# Side-chain chemistry of a minibinder against a ChsH2 OB-fold domain

A surface that mixes greasy, polar and charged groups forces a binder to bury hydrocarbon without stranding hydrogen-bonding partners. The site studied here, on a ChsH2 C-terminal OB-fold domain-containing protein from unclassified Peptococcaceae, posed this problem across several strands and their neighboring loops. All structures and binding outcomes were computed, and none came from an assay.

Target sequence: MECGKKTVPLREELWTASGDQAGLIGSGCTLCGEIFFPKKKSAFCPHCQHEGLQDATLGSRGRITTFTMVHQQPAGGFYKGPVPYAYGVVQLPDGVNVETLFTGCRPDEIRTGLEARLAIEKLYEEDDGTEVLTYKFVPTV

Starting minibinder, 63 residues: GRRKRRFEELKRRLEAKARRTKDNDLKLQIRSYVHQSTLQLDRPTDKQLDEALEEMERMLREQ

A model of the two together, with the target as the first chain:
Amino acid sequence: MECGKKTVPLREELWTASGDQAGLIGSGCTLCGEIFFPKKKSAFCPHCQHEGLQDATLGSRGRITTFTMVHQQPAGGFYKGPVPYAYGVVQLPDGVNVETLFTGCRPDEIRTGLEARLAIEKLYEEDDGTEVLTYKFVPTV
Amino acid sequence: GRRKRRFEELKRRLEAKARRTKDNDLKLQIRSYVHQSTLQLDRPTDKQLDEALEEMERMLREQ
């Protein structure tokens, strides 16, 4: 067994484990066509109430529809990076809205309408050095 | 437990507040906290829950 730096996802089943071609994991209803993220635990669709949900791998590119700047570290230690940081919504071609952090640019470069692509990166480290990974989006600036 | 039930109650109230909020920046600040705490508090310590509950109560008091 190799000893060294460990990485774990923030939550299981949020994205595929395909390395640099990761996609988010959601749910799609085979009856009404609605798409949800994160994936639902139930097979019953929240939109049409039928038992039609299946796992779906979502697109990795979308468009920024809205965002804000958050100026304070959130209580509870959920984000430990610099402030201010951007938080917003990326709409994927599947039609689903994904609330997300952004990375790969300065916060002042973010604009609604920009294309953004999925990235998996460290959110924080645990006391034992384990890196906790999450999804973020990289705007095309 | 009691803290978890309180967290779910405050989460619902914050979601409703965010829906009623017209200021986009304030709406997203509420949603960012709800989203991030929901993702991260799968197995929270009592301290994490107490800190989250205190912050959620503060957010409900603010305009």

The binder lay against the target mainly through its second helix. Each candidate was made from, and compared with, the template, meaning the best design so far. Edits arrived in groups, so individual contributions could only be inferred. Residues belong to the binder unless marked as the target's.

## 1. Candidate H35E+D42V

In simulations of the complex, H35E+D42V was predicted to bind less favorably than the template. H35, on the second helix, had hydrogen-bonded to target Y135 and the target E99 backbone. Glutamate lost both bonds and placed its negative charge near that of target E99, a likely repulsion. V42 added contact with target L10.

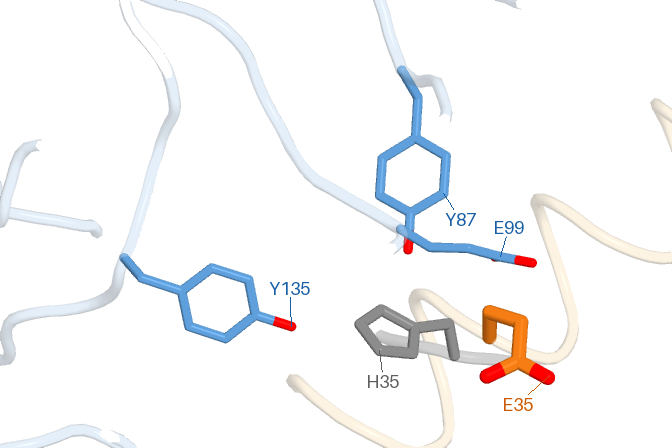
H35E beside target Y87, E99 and Y135; close-ups show old side chains in gray, new ones in orange and target residues in blue. The close-ups each come from a single predicted structure, whose polar contacts are dashed; only those that persist from model to model count as bonds in the text.

## 2. Candidate N24A+R31N

Introducing N24A+R31N was predicted to lower binding sharply. Alanine could not keep the hydrogen bond from N24 to target T66. Asparagine, short and neutral, gave up the salt bridge between R31 and target E99, plausibly the costlier loss.

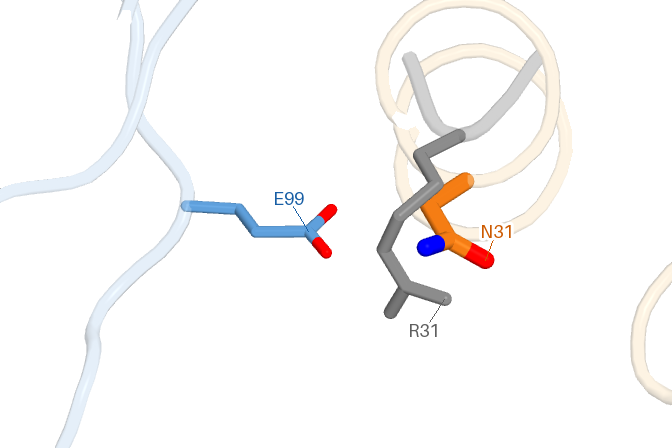
R31N with target E99.

## 3. Candidate N24T+L28N+R31K+H35Y

With N24T+L28N+R31K+H35Y, predicted target engagement was reduced. Y35 preserved the histidine's hydrogen bonds, but T24 lost target T66, and N28 retained only T68 of the target T66–T68 strand segment that leucine had covered. K31 formed no salt bridge, suggesting that positive charge needed arginine's reach or geometry.

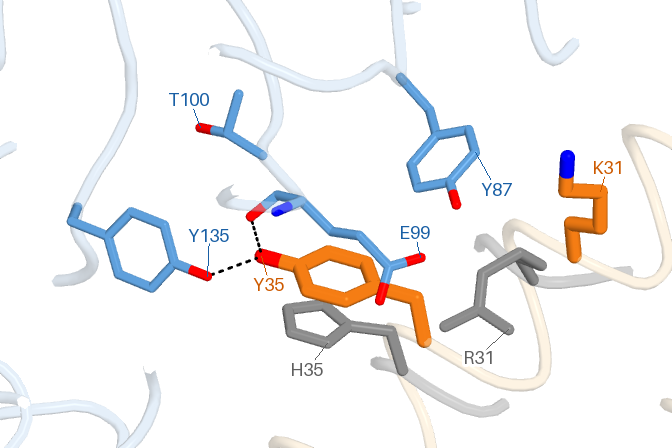
H35Y and R31K near target Y87, E99 and Y135.

## 4. Candidate D25E+Q29H+L41I+E55P

The D25E+Q29H+L41I+E55P variant was predicted to bind far less favorably and could not be placed reliably. D25 had hydrogen-bonded to target T68, and Q29 to the target M69 backbone. Proline may also have disturbed the third helix, where E55 had touched target A75.

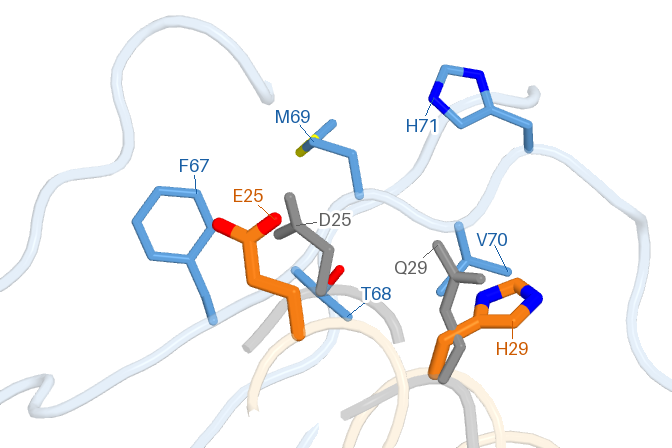
Q29H and D25E along target F67 to H71.

## 5. Candidate H35Q+S37P+L39I+Q40F

Introducing H35Q+S37P+L39I+Q40F greatly lowered predicted binding. Q35 lost the histidine's hydrogen bonds, and I39 exchanged target L10, R11 and Y135 for target L14 and P38. F40 kept the glutamine's neighbors, target L10 and F78. P37 still met target F78, but proline lacks the amide hydrogen a helix needs and may have strained it.

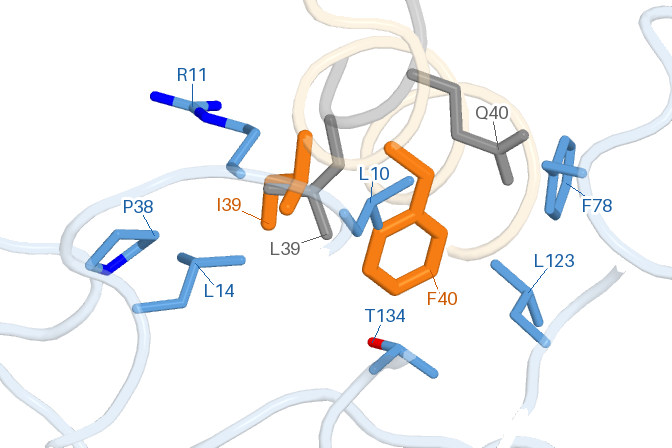
Q40F and L39I among target L10, R11, L14 and F78.

## 6. Candidate Q29M+L39A+Q40K+E55R

Predicted engagement fell steeply with Q29M+L39A+Q40K+E55R, and the binding geometry was uncertain. Alanine removed most of the side chain that had rested against target L10 and Y135, while lysine put a charge where Q40 had met nonpolar target L10 and F78. Either could have been costly.

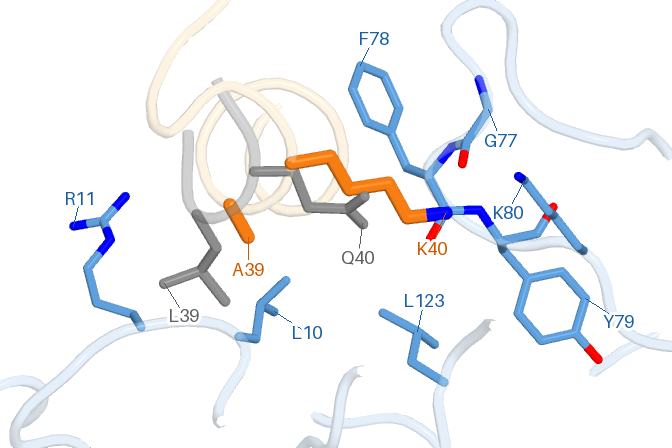
Q40K and L39A near target L10, R11 and F78, with the variant laid onto the earlier design's pose.

## 7. Candidate N24L+E51A

The N24L+E51A variant was computed to bind far less favorably, with no dependable arrangement on the target. Leucine could not reproduce the side-chain hydrogen bond from N24 to target T66, while E51, on the third helix, had only grazed target A75 and G76. These modest contacts did not explain so large a drop.

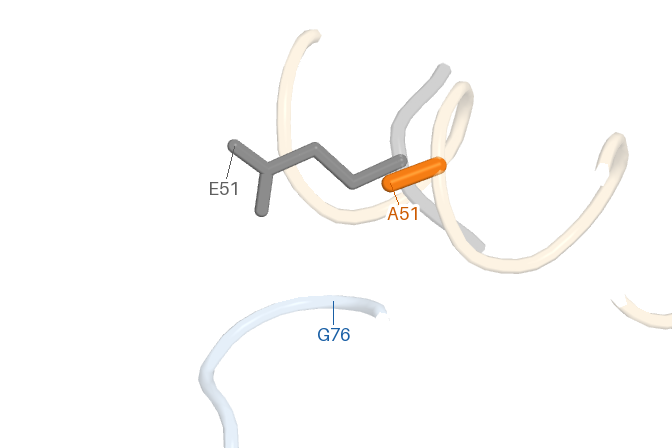
E51A with target G76.

## 8. Candidate S32R+D42E

Introducing S32R+D42E was predicted to lower binding. Serine had sat against target Y87, and arginine additionally reached target V70 and hydrogen-bonded to target Y85. However, H35 lost its bond to the target E99 backbone, and E42 loosened contact with target R11. The added bulk may have displaced the helix.

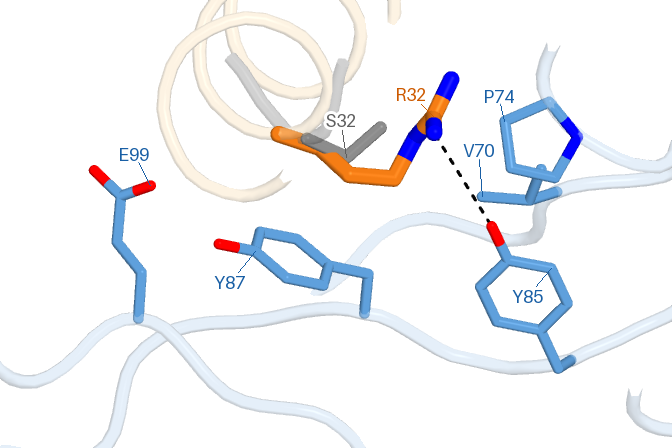
S32R among target V70, Y85 and Y87.

## 9. Candidate L28S+S32F

The computed effect of L28S+S32F was a large reduction in engagement. F32 extended beyond target Y87 to P74, Y85 and L101, but S28 released target T66 and F67, and the hydrogen bonds from N24 and Q29 vanished. Extra aromatic contact apparently could not compensate for a looser hold on the strand.

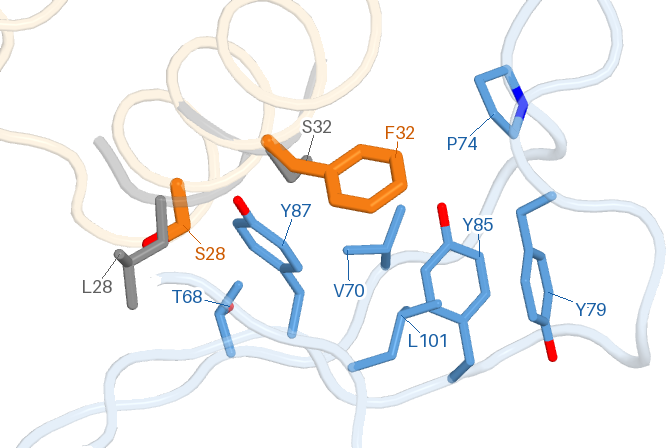
S32F and L28S near target T68, P74, Y85 and Y87.

## 10. Candidate Q29S+H35N

In simulations, Q29S+H35N was predicted to bind more favorably, and it became the template. S29 surrendered the bond to the target M69 backbone. N35 traded the histidine's contacts, including target E99 and Y135, for a hydrogen bond to target Y87. A compact, neutral amide may have fitted better, although the lost contacts left the gain largely unexplained.

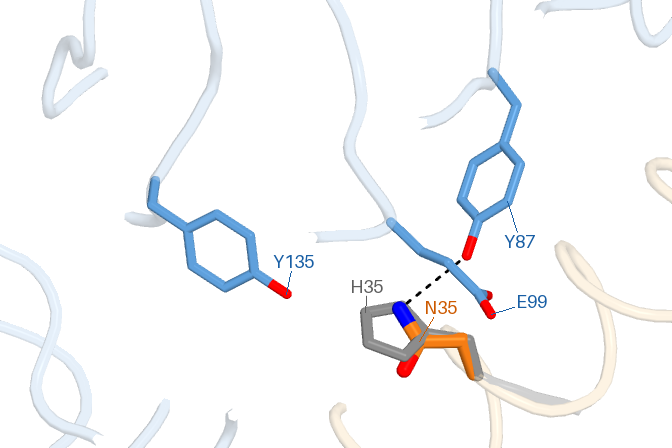
H35N beside target Y87, E99 and Y135.

## 11. Candidate Q36R+S37A

Introducing Q36R+S37A was expected to lower binding substantially. R36 kept the glutamine's hydrogen bond to target Y85 and added contact with target Y87, while A37 largely withdrew from target F78. D25 and N35 lost their hydrogen bonds, suggesting that the helix had shifted.

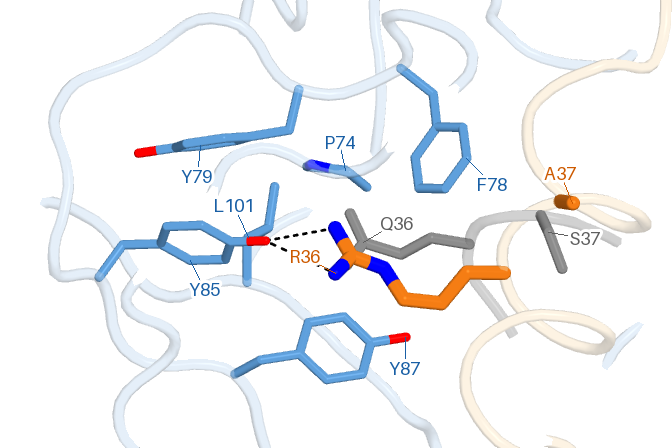
Q36R and S37A near target F78, Y85 and Y87.

## 12. Candidate L28E+R31I

Modelled engagement was greatly reduced by L28E+R31I. Glutamate only brushed the target strand that leucine had covered, and isoleucine could not pair with target E99. N24 and D25 also lost their hydrogen bonds, so this end of the helix appeared to have lost its anchors.

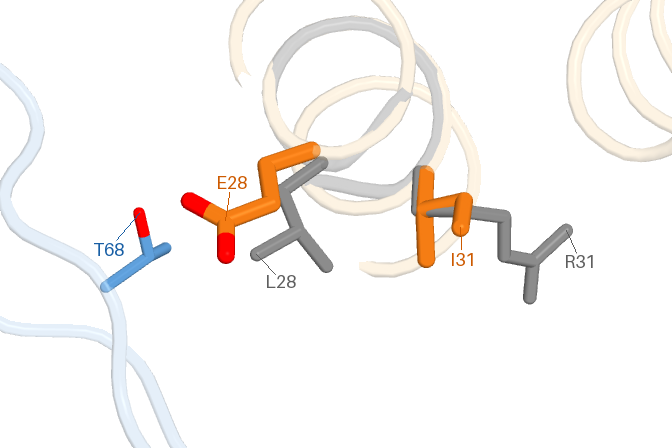
L28E and R31I with target T68, the old binder laid onto the new pose.

## 13. Candidate D25N+L39P+D42I+Q48K

The D25N+L39P+D42I+Q48K variant was predicted to bind far less favorably. N25 kept the bond to target T68, and K48 reached target F78. However, P39 lost target R11 and Y135, and I42 forfeited the aspartate's salt bridge with target R11. Proline probably distorted the helix as well.

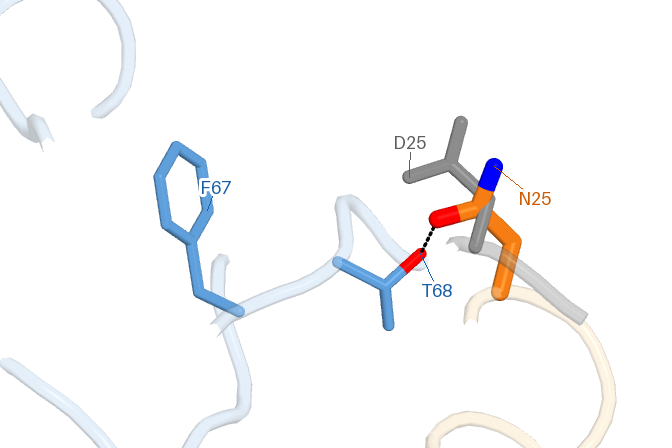
D25N with target F67 and T68.

## 14. Candidate S37N+E51F

Introducing S37N+E51F lowered predicted binding. N37 left target F78, and F51 found no lasting partner. Y33 and Q36 also lost target F78, and Y33 its bond to the target A75 backbone, suggesting a poorer fit against this loop.

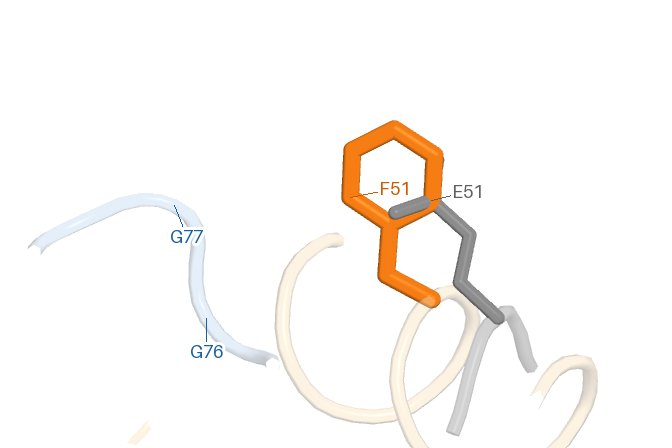
E51F near target G76 and G77.

## 15. Candidate K4R+Q48N

Predicted engagement improved greatly with K4R+Q48N, which became the template. Q48, on the third helix, had only skimmed the target's glycine loop, whereas the shorter asparagine hydrogen-bonded to the target G76 backbone. Q40 gained bonds to target Y124 and the target F78 backbone, although backbone bonds to target R11 were lost. R4, on the first helix, approached like-charged target K41, making N48 the likelier contributor.

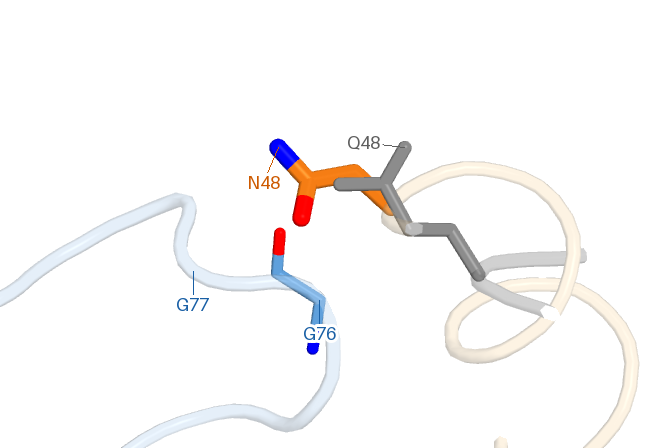
Q48N beside target G76 and G77.

## 16. Candidate R31Y+Y33W+D42Y+N48L

The R31Y+Y33W+D42Y+N48L variant was computed to bind far less favorably, and its placement was unreliable. The edits removed the charge that had paired with target E99 and the amide that had bonded to target G76. Tryptophan also lacked the hydroxyl of Y33, which had nestled among target P74, A75 and F78.

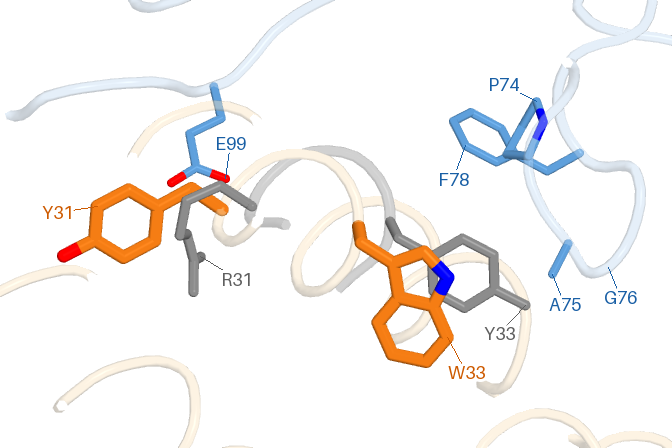
Y33W and R31Y near target P74, A75, F78 and E99.

## 17. Candidate N35R+Q36T

Introducing N35R+Q36T was predicted to lower binding. R35 touched target E99 without forming a salt bridge and lost the hydrogen bond to target Y87. The shorter T36 lost the bond to target Y85. Both amides had apparently suited these tyrosines better.

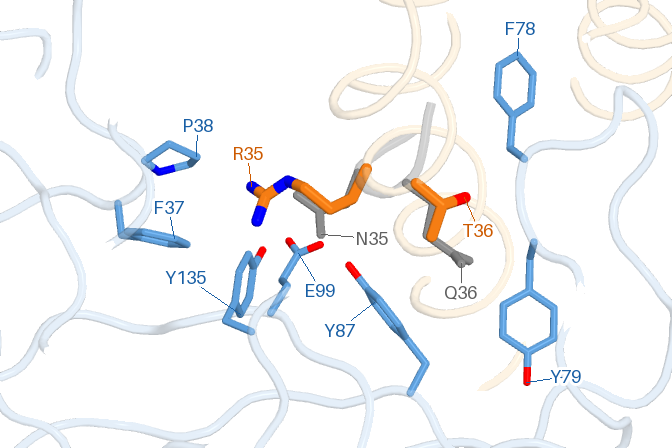
N35R and Q36T near target F78, Y87 and E99.

## 18. Candidate E9R+N24K+Q40Y+P44A

Computed engagement improved with E9R+N24K+Q40Y+P44A, and all four edits were retained. Y40 gave up the glutamine's hydrogen bonds but lay against target L10, G77, F78 and Y124, plausibly filling that space better. K24 lost target T66 while keeping a bond to the target F67 backbone. Neither R9 nor A44 made steady contact, so any contribution was probably indirect.

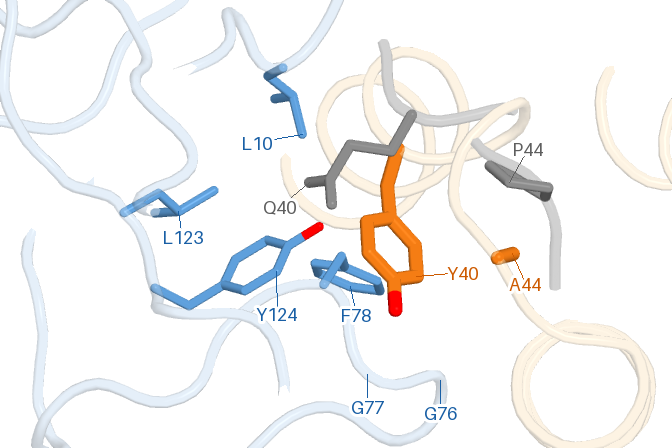
Q40Y and P44A near target L10, G77, F78 and Y124.

## The preferences of the site

The best design combined K4R+E9R+N24K+Q29S+H35N+Q40Y+P44A+Q48N. It had a confidently modelled interface and was predicted to bind far better than the starting design.

Final sequence: GRRRRRFERLKRRLEAKARRTKDKDLKLSIRSYVNQSTLYLDRATDKNLDEALEEMERMLREQ

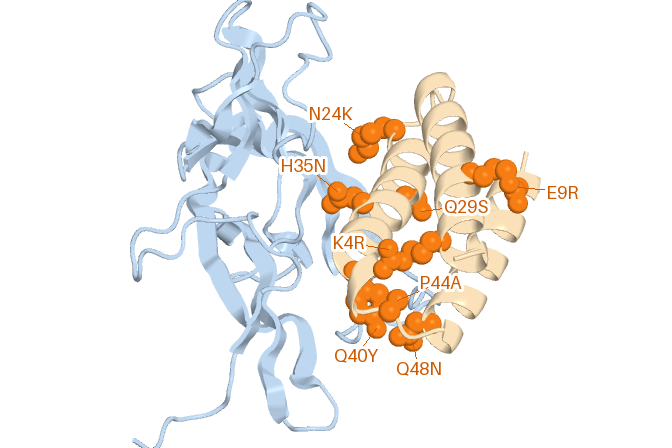
The final complex, with the target pale blue, the binder pale orange and side chains differing from the start as orange spheres.

Along the target's strands, the predictions favored hydrogen-bonding residues at binder positions 24 and 25, leucine at 28, and arginine at 31 opposite target E99. Near target Y85 and Y87, they favored a small serine at 32 and neutral amides at 35 and 36.

Against the loops, they favored Y33 and S37 beside target F78, L39 against target L10 and L14, and asparagine at 48 beside target G76. Tyrosine appeared to suit position 40, although phenylalanine there had been part of a poorer candidate. R43, never edited, formed a salt bridge with target E126 in the final model.

The predictions disfavored candidates with proline inside a helix, an acid facing target E99, bulk at position 32, or replacements for L28, R31 or L39. Added contacts generally did not help when established ones were lost along the helix.